Designing a nanobody against a Coprothermobacter DUF2922 protein

The target is a DUF2922 domain-containing protein from Coprothermobacter, or possibly one domain of it: MVTLNLSFKTDMDKTMVLRIPDPVMDLTTQQIQEAASAIVVTGVIKSEKLGKPVQLVDANYVERTATDMLP

The starting binder is a nanobody: QVQLQESGGGLVQPGGSLRLSCAASGRTVSTVPISWFRQAPGKEREFVAVAIFFLGRIFYADSVQGRFTVSRDDAKNTVYLQMNSLKPEDTAVYYCAIYDIPGDGSLIQYWGQGTQVTVSA

Folding the sequences together gives this model.
């Protein structure tokens, strides 16, 4: 399972991560930056504990694998 | 050069439906974030929806969640706002906008001219 993780600094000086499952794998840096800017400008995403995103600080594809140890 | 043209506005009764169109040129709608905003007379511009199609994400303002739906037609390079269960408080000029970051890192917003939606009995 692969996720695209977008990490934002918030207006409360905290980190908020938006996780996108099964992402398109060939996204460009420009597309990621434009998406992040749209999220910041529109303010659509917010958290009572973390605040509102104000700046993208990291973007990663993260793959997680699990081995089933029980029959 | 990026151009956006909204259309499809009109007069509709409360509870009715209307579909707005945002025809784009200069950029492909599937590759850039696209948003809808609205502005009623004497009020500040209000966020309605933003679609980031290449992330599979569409976000809506709380006031329209469940009533409005964004879609696209790639052949026409056009984004739609389907507005159902319309209320008088939805009366506004509706604008679409796209966000672009050219190679120098500057955020540029391109706006259309707007289309009037009026919801009244």
């Amino acid at each position: 399972m692969v996720t695209l993780n977008l990490s934002f600094k918030t207006d409360m000086d905290k980190t908020m991560v938006l996780r996108i499952p099964d992402p398109v794998m060939d996204l460009t840096t420009q597309q990621i930056q434009e998406a992040a800017s749209a999220i910041v400008v529109t303010g659509v995403i917010k958290s009572e504990k973390l605040g509102k995103p104000v700046q993208l600080v990291d973007a990663n594809y993260v793959e997680r694998t699990a081995t089933d140890m029980l029959p | 050069q990026v151009q956006l043209q909204e259309s499809g506005g009109g007069l509709v009764q409360p509870g009715g439906s209307l579909r707005l169109s945002c025809a784009a040129s200069g950029r492909t709608v599937s590759t850039v974030p696209i948003s809808w905003f609205r502005q009623a007379p004497g009020k500040e511009r209000e966020f309605v929806a933003v679609a980031i199609f290449f992330l599979g994400r569409i976000f809506y303002a709380d006031s329209v969640q469940g009533r409005f739906t964004v879609s696209r037609d790639d052949a026409k390079n056009t984004v739609y706002l389907q507005m159902n269960s319309l209320k008088p408080e939805d009366t506004a000029v509706y604008y679409c906008a796209i966000y672009d970051i050219p190679g120098d890192g500057s955020l540029i917003q391109y706006w259309g001219q707007g289309t009037q939606v009026t919801v009244s009995a």

The site is mostly a helical stretch of the target from Gln30 to Thr42, bordered by loop residues Leu27, Val44 and Ile45 and by strand residues including Arg19 and Ile20. The binder's CDR1 and CDR3 loops meet the helix, CDR2 reaches across toward the strands, and the framework touches target Thr42 and Val44. Numbering runs sequentially along each chain and follows no antibody scheme.

All structures and outcomes here are computed predictions, not laboratory measurements. Each variant is built on and compared with the working design, meaning the best one so far.

Problem: Would you expect Y99F, in CDR3, to loosen this binder's hold on the target?

Solution: No, it is predicted to tighten it. Binder Tyr99 rests against target Ala38 and Val41, and phenylalanine keeps both contacts while adding Thr42. Dropping the hydroxyl may let the ring settle better on this largely nonpolar patch, at least in the present sequence. Y99F enters the working design.

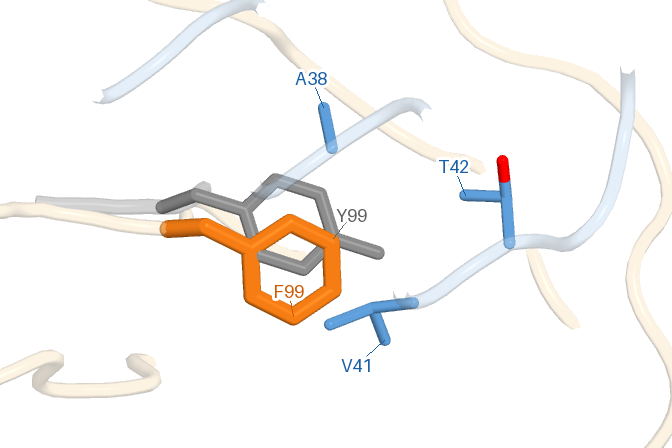
Y99F beside target Ala38, Val41 and Thr42, with the old side chain in gray, the new one in orange and target residues in blue. Here and below, any dashes link polar atoms that lie close in one sampled model; some don't hold up in repeat predictions, and the text doesn't count them.

Problem: What would you expect F54Y, in CDR2, to do to the strength of binding, if anything?

Solution: Probably nothing, according to the prediction. Like binder Phe54, tyrosine lies against target Leu27, Gln31 and Ala35, and it adds hydrogen bonds to the backbone of the last two. Those bonds may only repay the cost of taking a hydroxyl out of water. Phe54 stays.

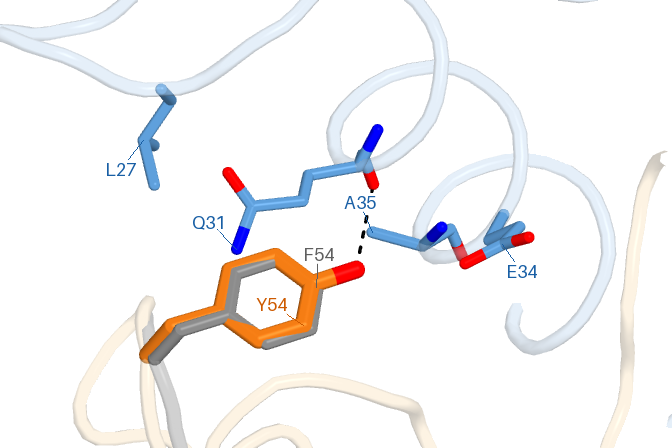
F54Y with target Leu27, Gln31, Glu34 and Ala35.

Problem: Should the I101L variant, in CDR3, bind worse than the working design?

Solution: No, it is expected to bind about the same. Binder residue 101 keeps its backbone hydrogen bonds to target Gln30 and Glu34 and its packing against Gln33 and Glu34, and leucine also reaches Ser37. Meanwhile, binder Arg57 loses its hydrogen bond to the backbone of target Arg19, and binder Phe99 loses touch with target Ala38. The change is set aside.

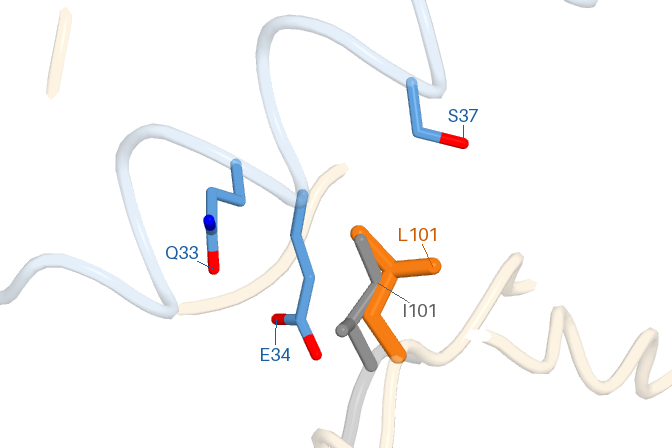
I101L with target Gln33, Glu34 and Ser37.

Problem: What happens to binding if we go with F54Q?

Solution: Predicted binding gets weaker. Glutamine still touches target Leu27 and Ala35, but replaces the ring's packing against Gln31 with a hydrogen bond to that residue's backbone. Binder Leu55 also gains contact with target Ala35. A polar amide seems a poor substitute for hydrophobic surface here, and the working design keeps Phe54.

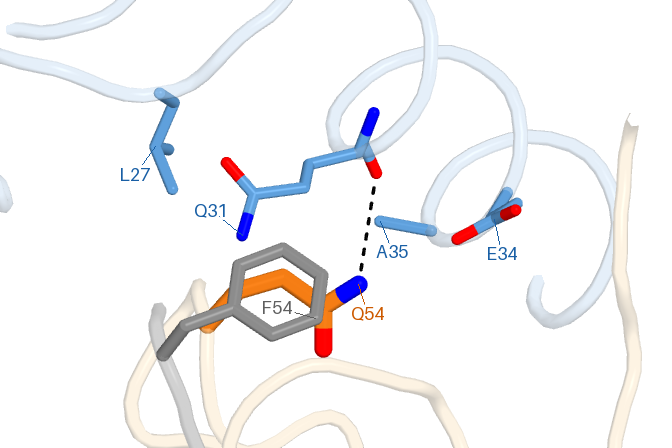
F54Q with target Leu27, Gln31, Glu34 and Ala35.

Problem: Does P102V, in CDR3, make this a better binder?

Solution: No, it is predicted to be no different. Binder Pro102 only grazes target Gln30, and valine finds no consistent partner. A position so peripheral probably has little to contribute with either side chain. Proline stays.

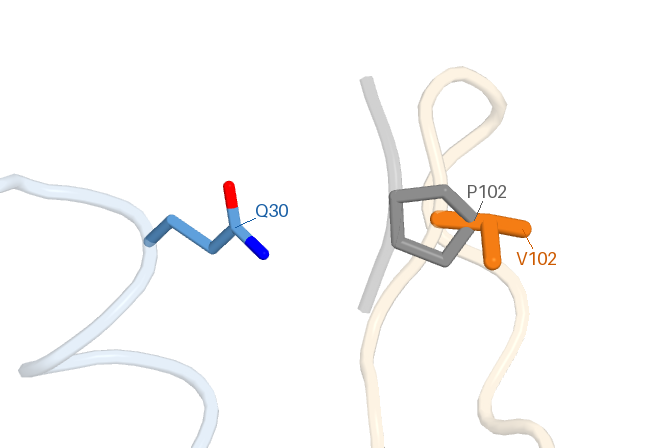
P102V with target Gln30.

Problem: Would you expect V50P, in CDR2, to loosen the binder's hold?

Solution: Yes, the predicted hold loosens greatly. Binder Val50 sits against target Thr42 and Val44, but the proline variant cannot be placed reliably, so its contacts are unknown. Proline restricts the backbone and lacks an amide hydrogen, which may distort the start of CDR2. The change is dropped.

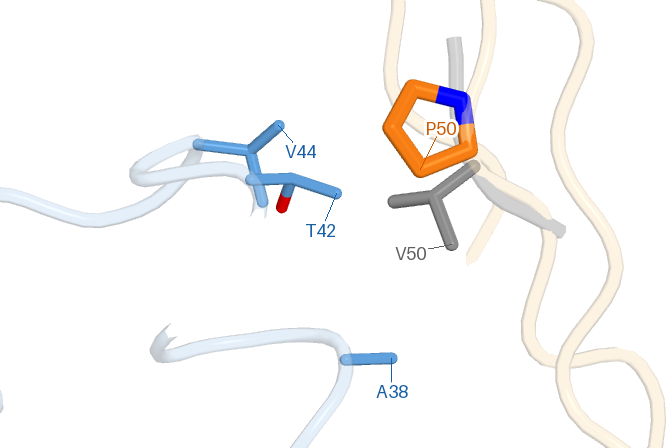
V50P with target Ala38, Thr42 and Val44.

Problem: What, if anything, would you expect L55I, in CDR2, to do to binding?

Solution: Probably weaken it, the prediction says. Binder Leu55 brushes target Leu4, Leu6, Ile20, Leu27 and Ala35, whereas isoleucine settles against Ile20 alone. Its branching near the backbone may suit this hydrophobic patch less well. The bond from binder Arg57 to target Arg19 also goes, though I101L loses it with no net penalty. Leu55 stays.

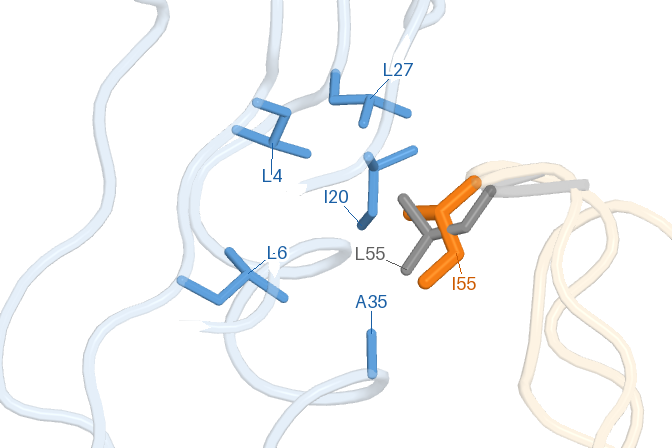
L55I with target Leu4, Leu6, Ile20, Leu27 and Ala35.

Problem: Should the I52K variant, in CDR2, bind worse than the working design?

Solution: Yes, it is predicted to bind far worse. Binder Ile52 covers Ala35 and Ile39 on the target helix, and with lysine no dependable bound arrangement emerges. A likely reason is the cost of burying a charge against side chains that cannot compensate for it. Ile52 is retained.

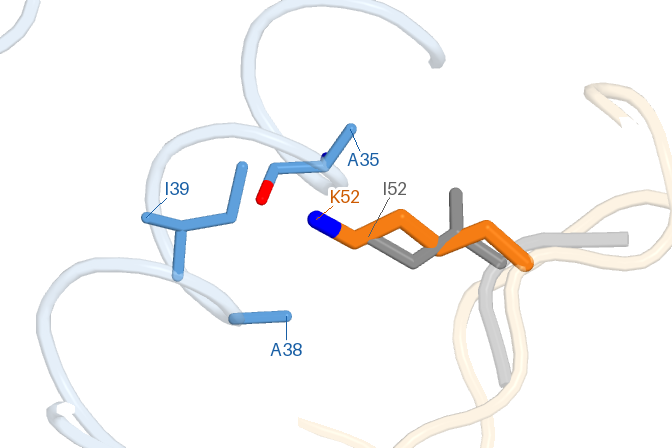
I52K laid onto the earlier design's pose, with target Ala35, Ala38 and Ile39.

Problem: What happens to binding if we go with V50I?

Solution: Modelled binding gets weaker. Isoleucine touches target Ala38 but gives up valine's contacts with Thr42 and Val44. Both side chains are hydrophobic and branched, so the loss suggests that even one extra carbon upsets the fit. The binder keeps Val50.

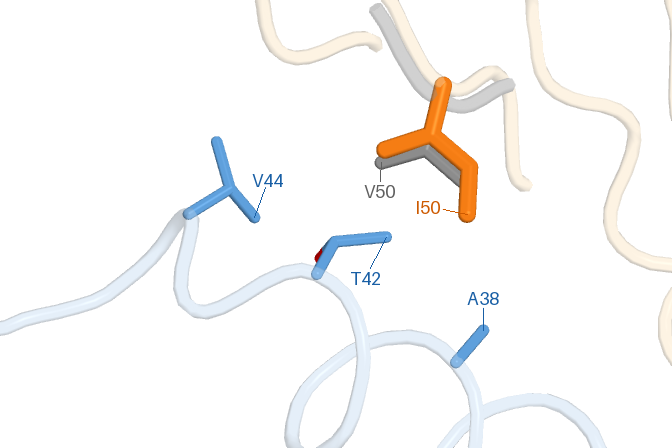
V50I with target Ala38, Thr42 and Val44.

Problem: Does L55M make this a better binder?

Solution: No, a worse one by prediction. Where leucine makes only light contact, methionine presses against target Leu6, Ile20, Leu27, Ile32 and Ala35. Binder Ile101 gains target Ser37, while binder Arg57 again loses its bond to target Arg19. These contacts do not readily explain the result, a reminder that fuller packing need not help. Leu55 remains.

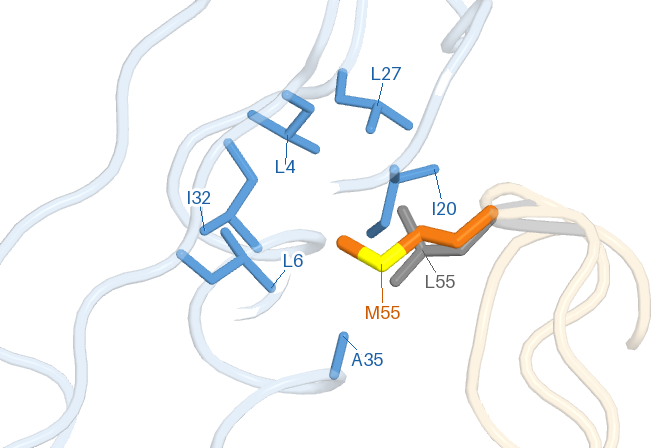
L55M with target Leu4, Leu6, Ile20, Leu27, Ile32 and Ala35.

Problem: Would you expect V50W to loosen the binder's hold?

Solution: Yes, the computed hold loosens sharply. Valine's fit against target Thr42 and Val44 gives way to a complex too uncertain to interpret. Taken with V50I, this suggests a tight space with no room for tryptophan's double ring. The working design is unchanged.

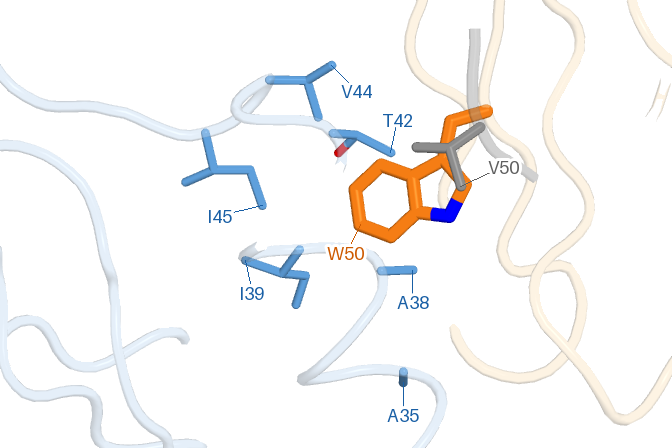
V50W with target Ala35, Ala38, Ile39, Thr42, Val44 and Ile45.

Problem: What would you expect D100V, in CDR3, to do to the strength of binding?

Solution: Probably strengthen it, going by the prediction. Binder Asp100 forms a hydrogen bond with target Gln30, but also holds its negative charge near that of target Glu34. Valine is neutral and just skims Glu34. Relief from repulsion plausibly outweighs losing both the Gln30 bond and the one from binder Arg57 to target Arg19. D100V joins Y99F in the working design.

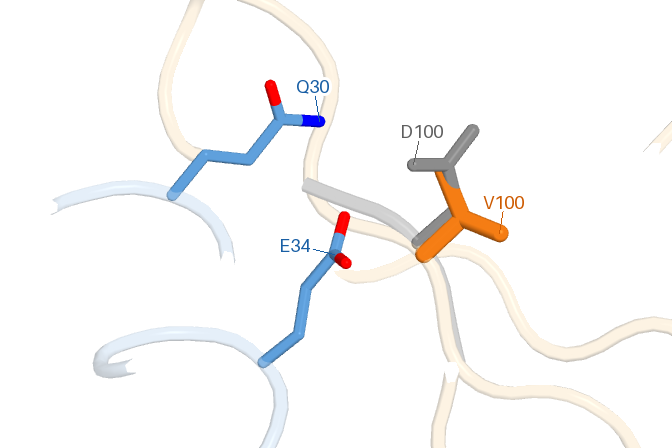
D100V with target Gln30 and Glu34.

Problem: With Val100 now next door, should the I101L variant bind worse than the working design?

Solution: No, predicted binding is again about the same. Leucine preserves the backbone bonds to target Gln30 and Glu34 and the packing against Gln33 and Glu34, while binder Phe99 loses target Ala38. Backbone bonds need no particular side chain, which may explain the tolerance. Ile101 stays.

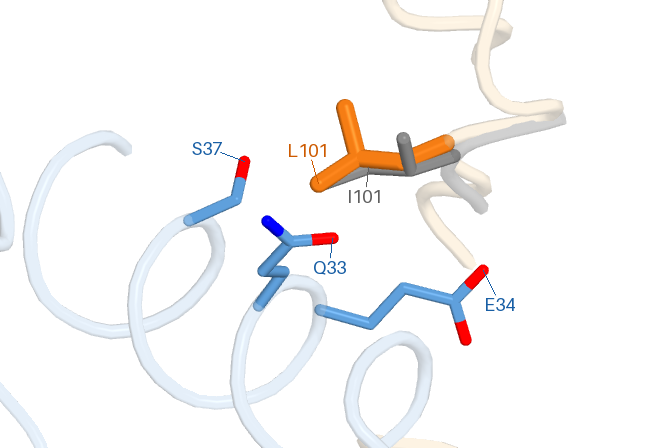
I101L with target Gln33, Glu34 and Ser37.

Problem: What happens to binding if we go with F99Y, restoring the starting residue?

Solution: Nothing really, as predicted binding is roughly unchanged. Both rings contact target Ala38 and Val41, and with tyrosine, binder Arg57 regains its bond to target Arg19. Binder Phe99 no longer reaches target Thr42 in this working design, so its earlier advantage may depend on its surroundings. With no gain from reverting, Phe99 is kept.

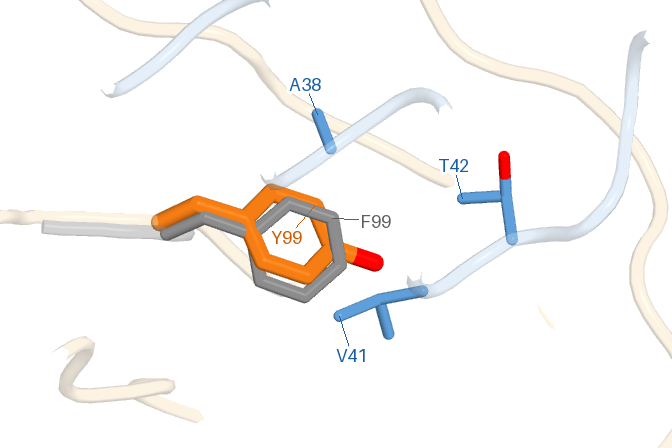
F99Y with target Ala38, Val41 and Thr42.

Problem: Does P33Y, in CDR1, make this a better binder?

Solution: No, it is predicted to make a far worse one. Binder Pro33 nestles against target Glu34 and Ala38, and the tyrosine variant has no trustworthy placement. A large ring may not fit so close to the helix, or the loop may need proline's rigidity. Pro33 stays.

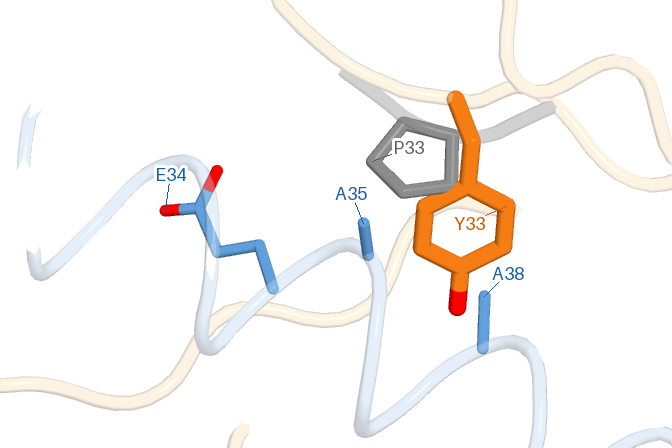
P33Y with target Glu34, Ala35 and Ala38.

Problem: Would you expect R57I, in CDR2, to loosen the binder's hold?

Solution: No, the modelled hold is essentially unchanged. In the working design, binder Arg57 simply leans on target Ile20, and isoleucine does likewise. Nonpolar contact seems sufficient here, with no need for a positive charge. The change is not carried forward.

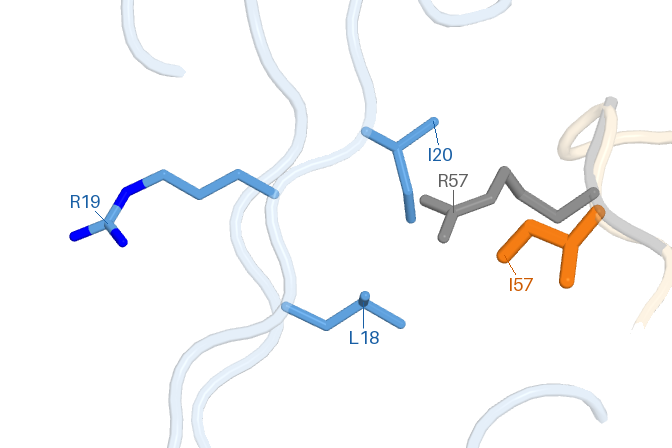
R57I with target Leu18, Arg19 and Ile20.

Problem: What would you expect F54L to do to binding, if anything?

Solution: It is predicted to strengthen it. Leucine keeps the ring's contacts with target Leu27 and Gln31, while the contact with target Ala35 passes to binder Leu55. That new contact cannot be the whole explanation, since F54Q makes it too. Leucine may succeed by leaving room for its neighbor while remaining hydrophobic. F54L enters the working design.

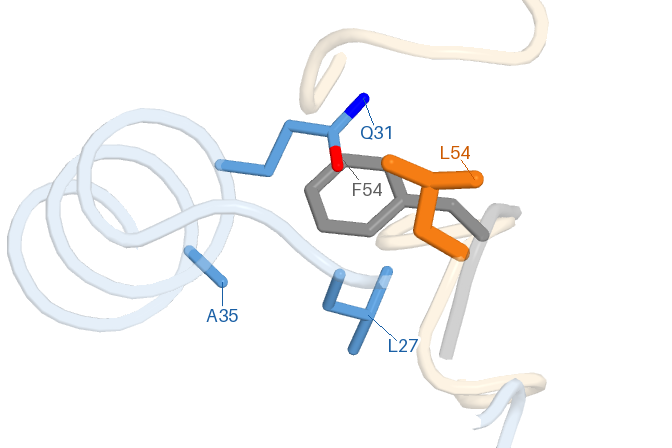
F54L with target Leu27, Gln31 and Ala35.

Problem: Should the L107N variant, in CDR3, bind worse than the working design?

Solution: No, it is expected to bind about as well. Binder Leu107 makes glancing contact with target Ser37 and Val41, and asparagine instead forms a hydrogen bond with Ser37. At the edge of an interface, such a bond may be worth little more than one to water. Leu107 stays.

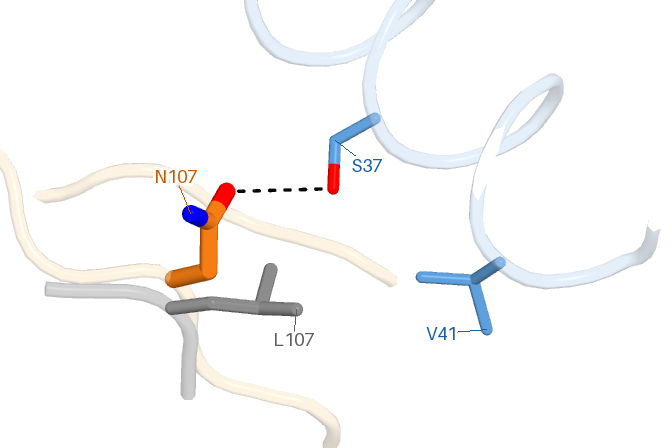
L107N with target Ser37 and Val41.

The best design overall carries F54L/Y99F/D100V: QVQLQESGGGLVQPGGSLRLSCAASGRTVSTVPISWFRQAPGKEREFVAVAIFLLGRIFYADSVQGRFTVSRDDAKNTVYLQMNSLKPEDTAVYYCAIFVIPGDGSLIQYWGQGTQVTVSA

It is predicted to bind far better than the starting nanobody, although confidence in its modelled interface is only moderate.

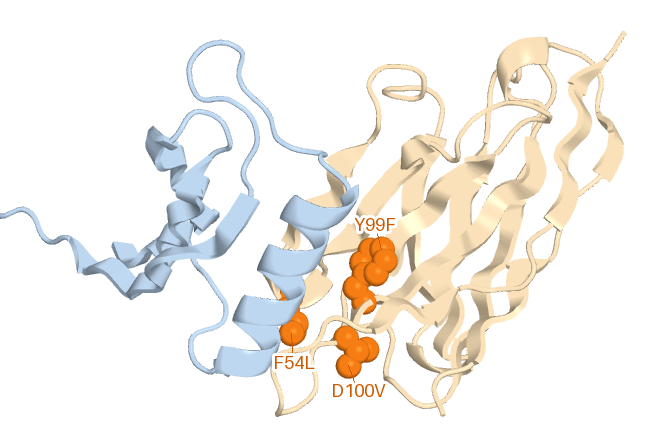
The whole final complex, with the target in pale blue, the binder in pale orange and the F54L/Y99F/D100V side chains as orange spheres.

For this target, the predictions favor compact, hydrophobic side chains along the helix and its neighboring loops. The core appears to be binder Pro33 on target Glu34 and Ala38, binder Val50 on target Thr42 and Val44, and binder Ile52 on target Ala35 and Ile39. Binder Phe37, Phe47 and Phe59 add packing around target Thr42, Val44 and Ile45, and binder Arg27 forms a salt bridge with target Glu34, though no variant tests these four.

Around that core, the predictions favor leucine at binder positions 54 and 55 and neutral valine at 100. Position 99 takes phenylalanine or, once Val100 is present, tyrosine. Positions 57, 101, 102 and 107 tolerate the changes tried, and added hydrogen bonds at 54 and 107 bring no predicted gain. The things to avoid in the binder are a negative charge at 100, lysine at 52, glutamine at 54, isoleucine or methionine at 55, proline at 50, and extra bulk at 33 or 50.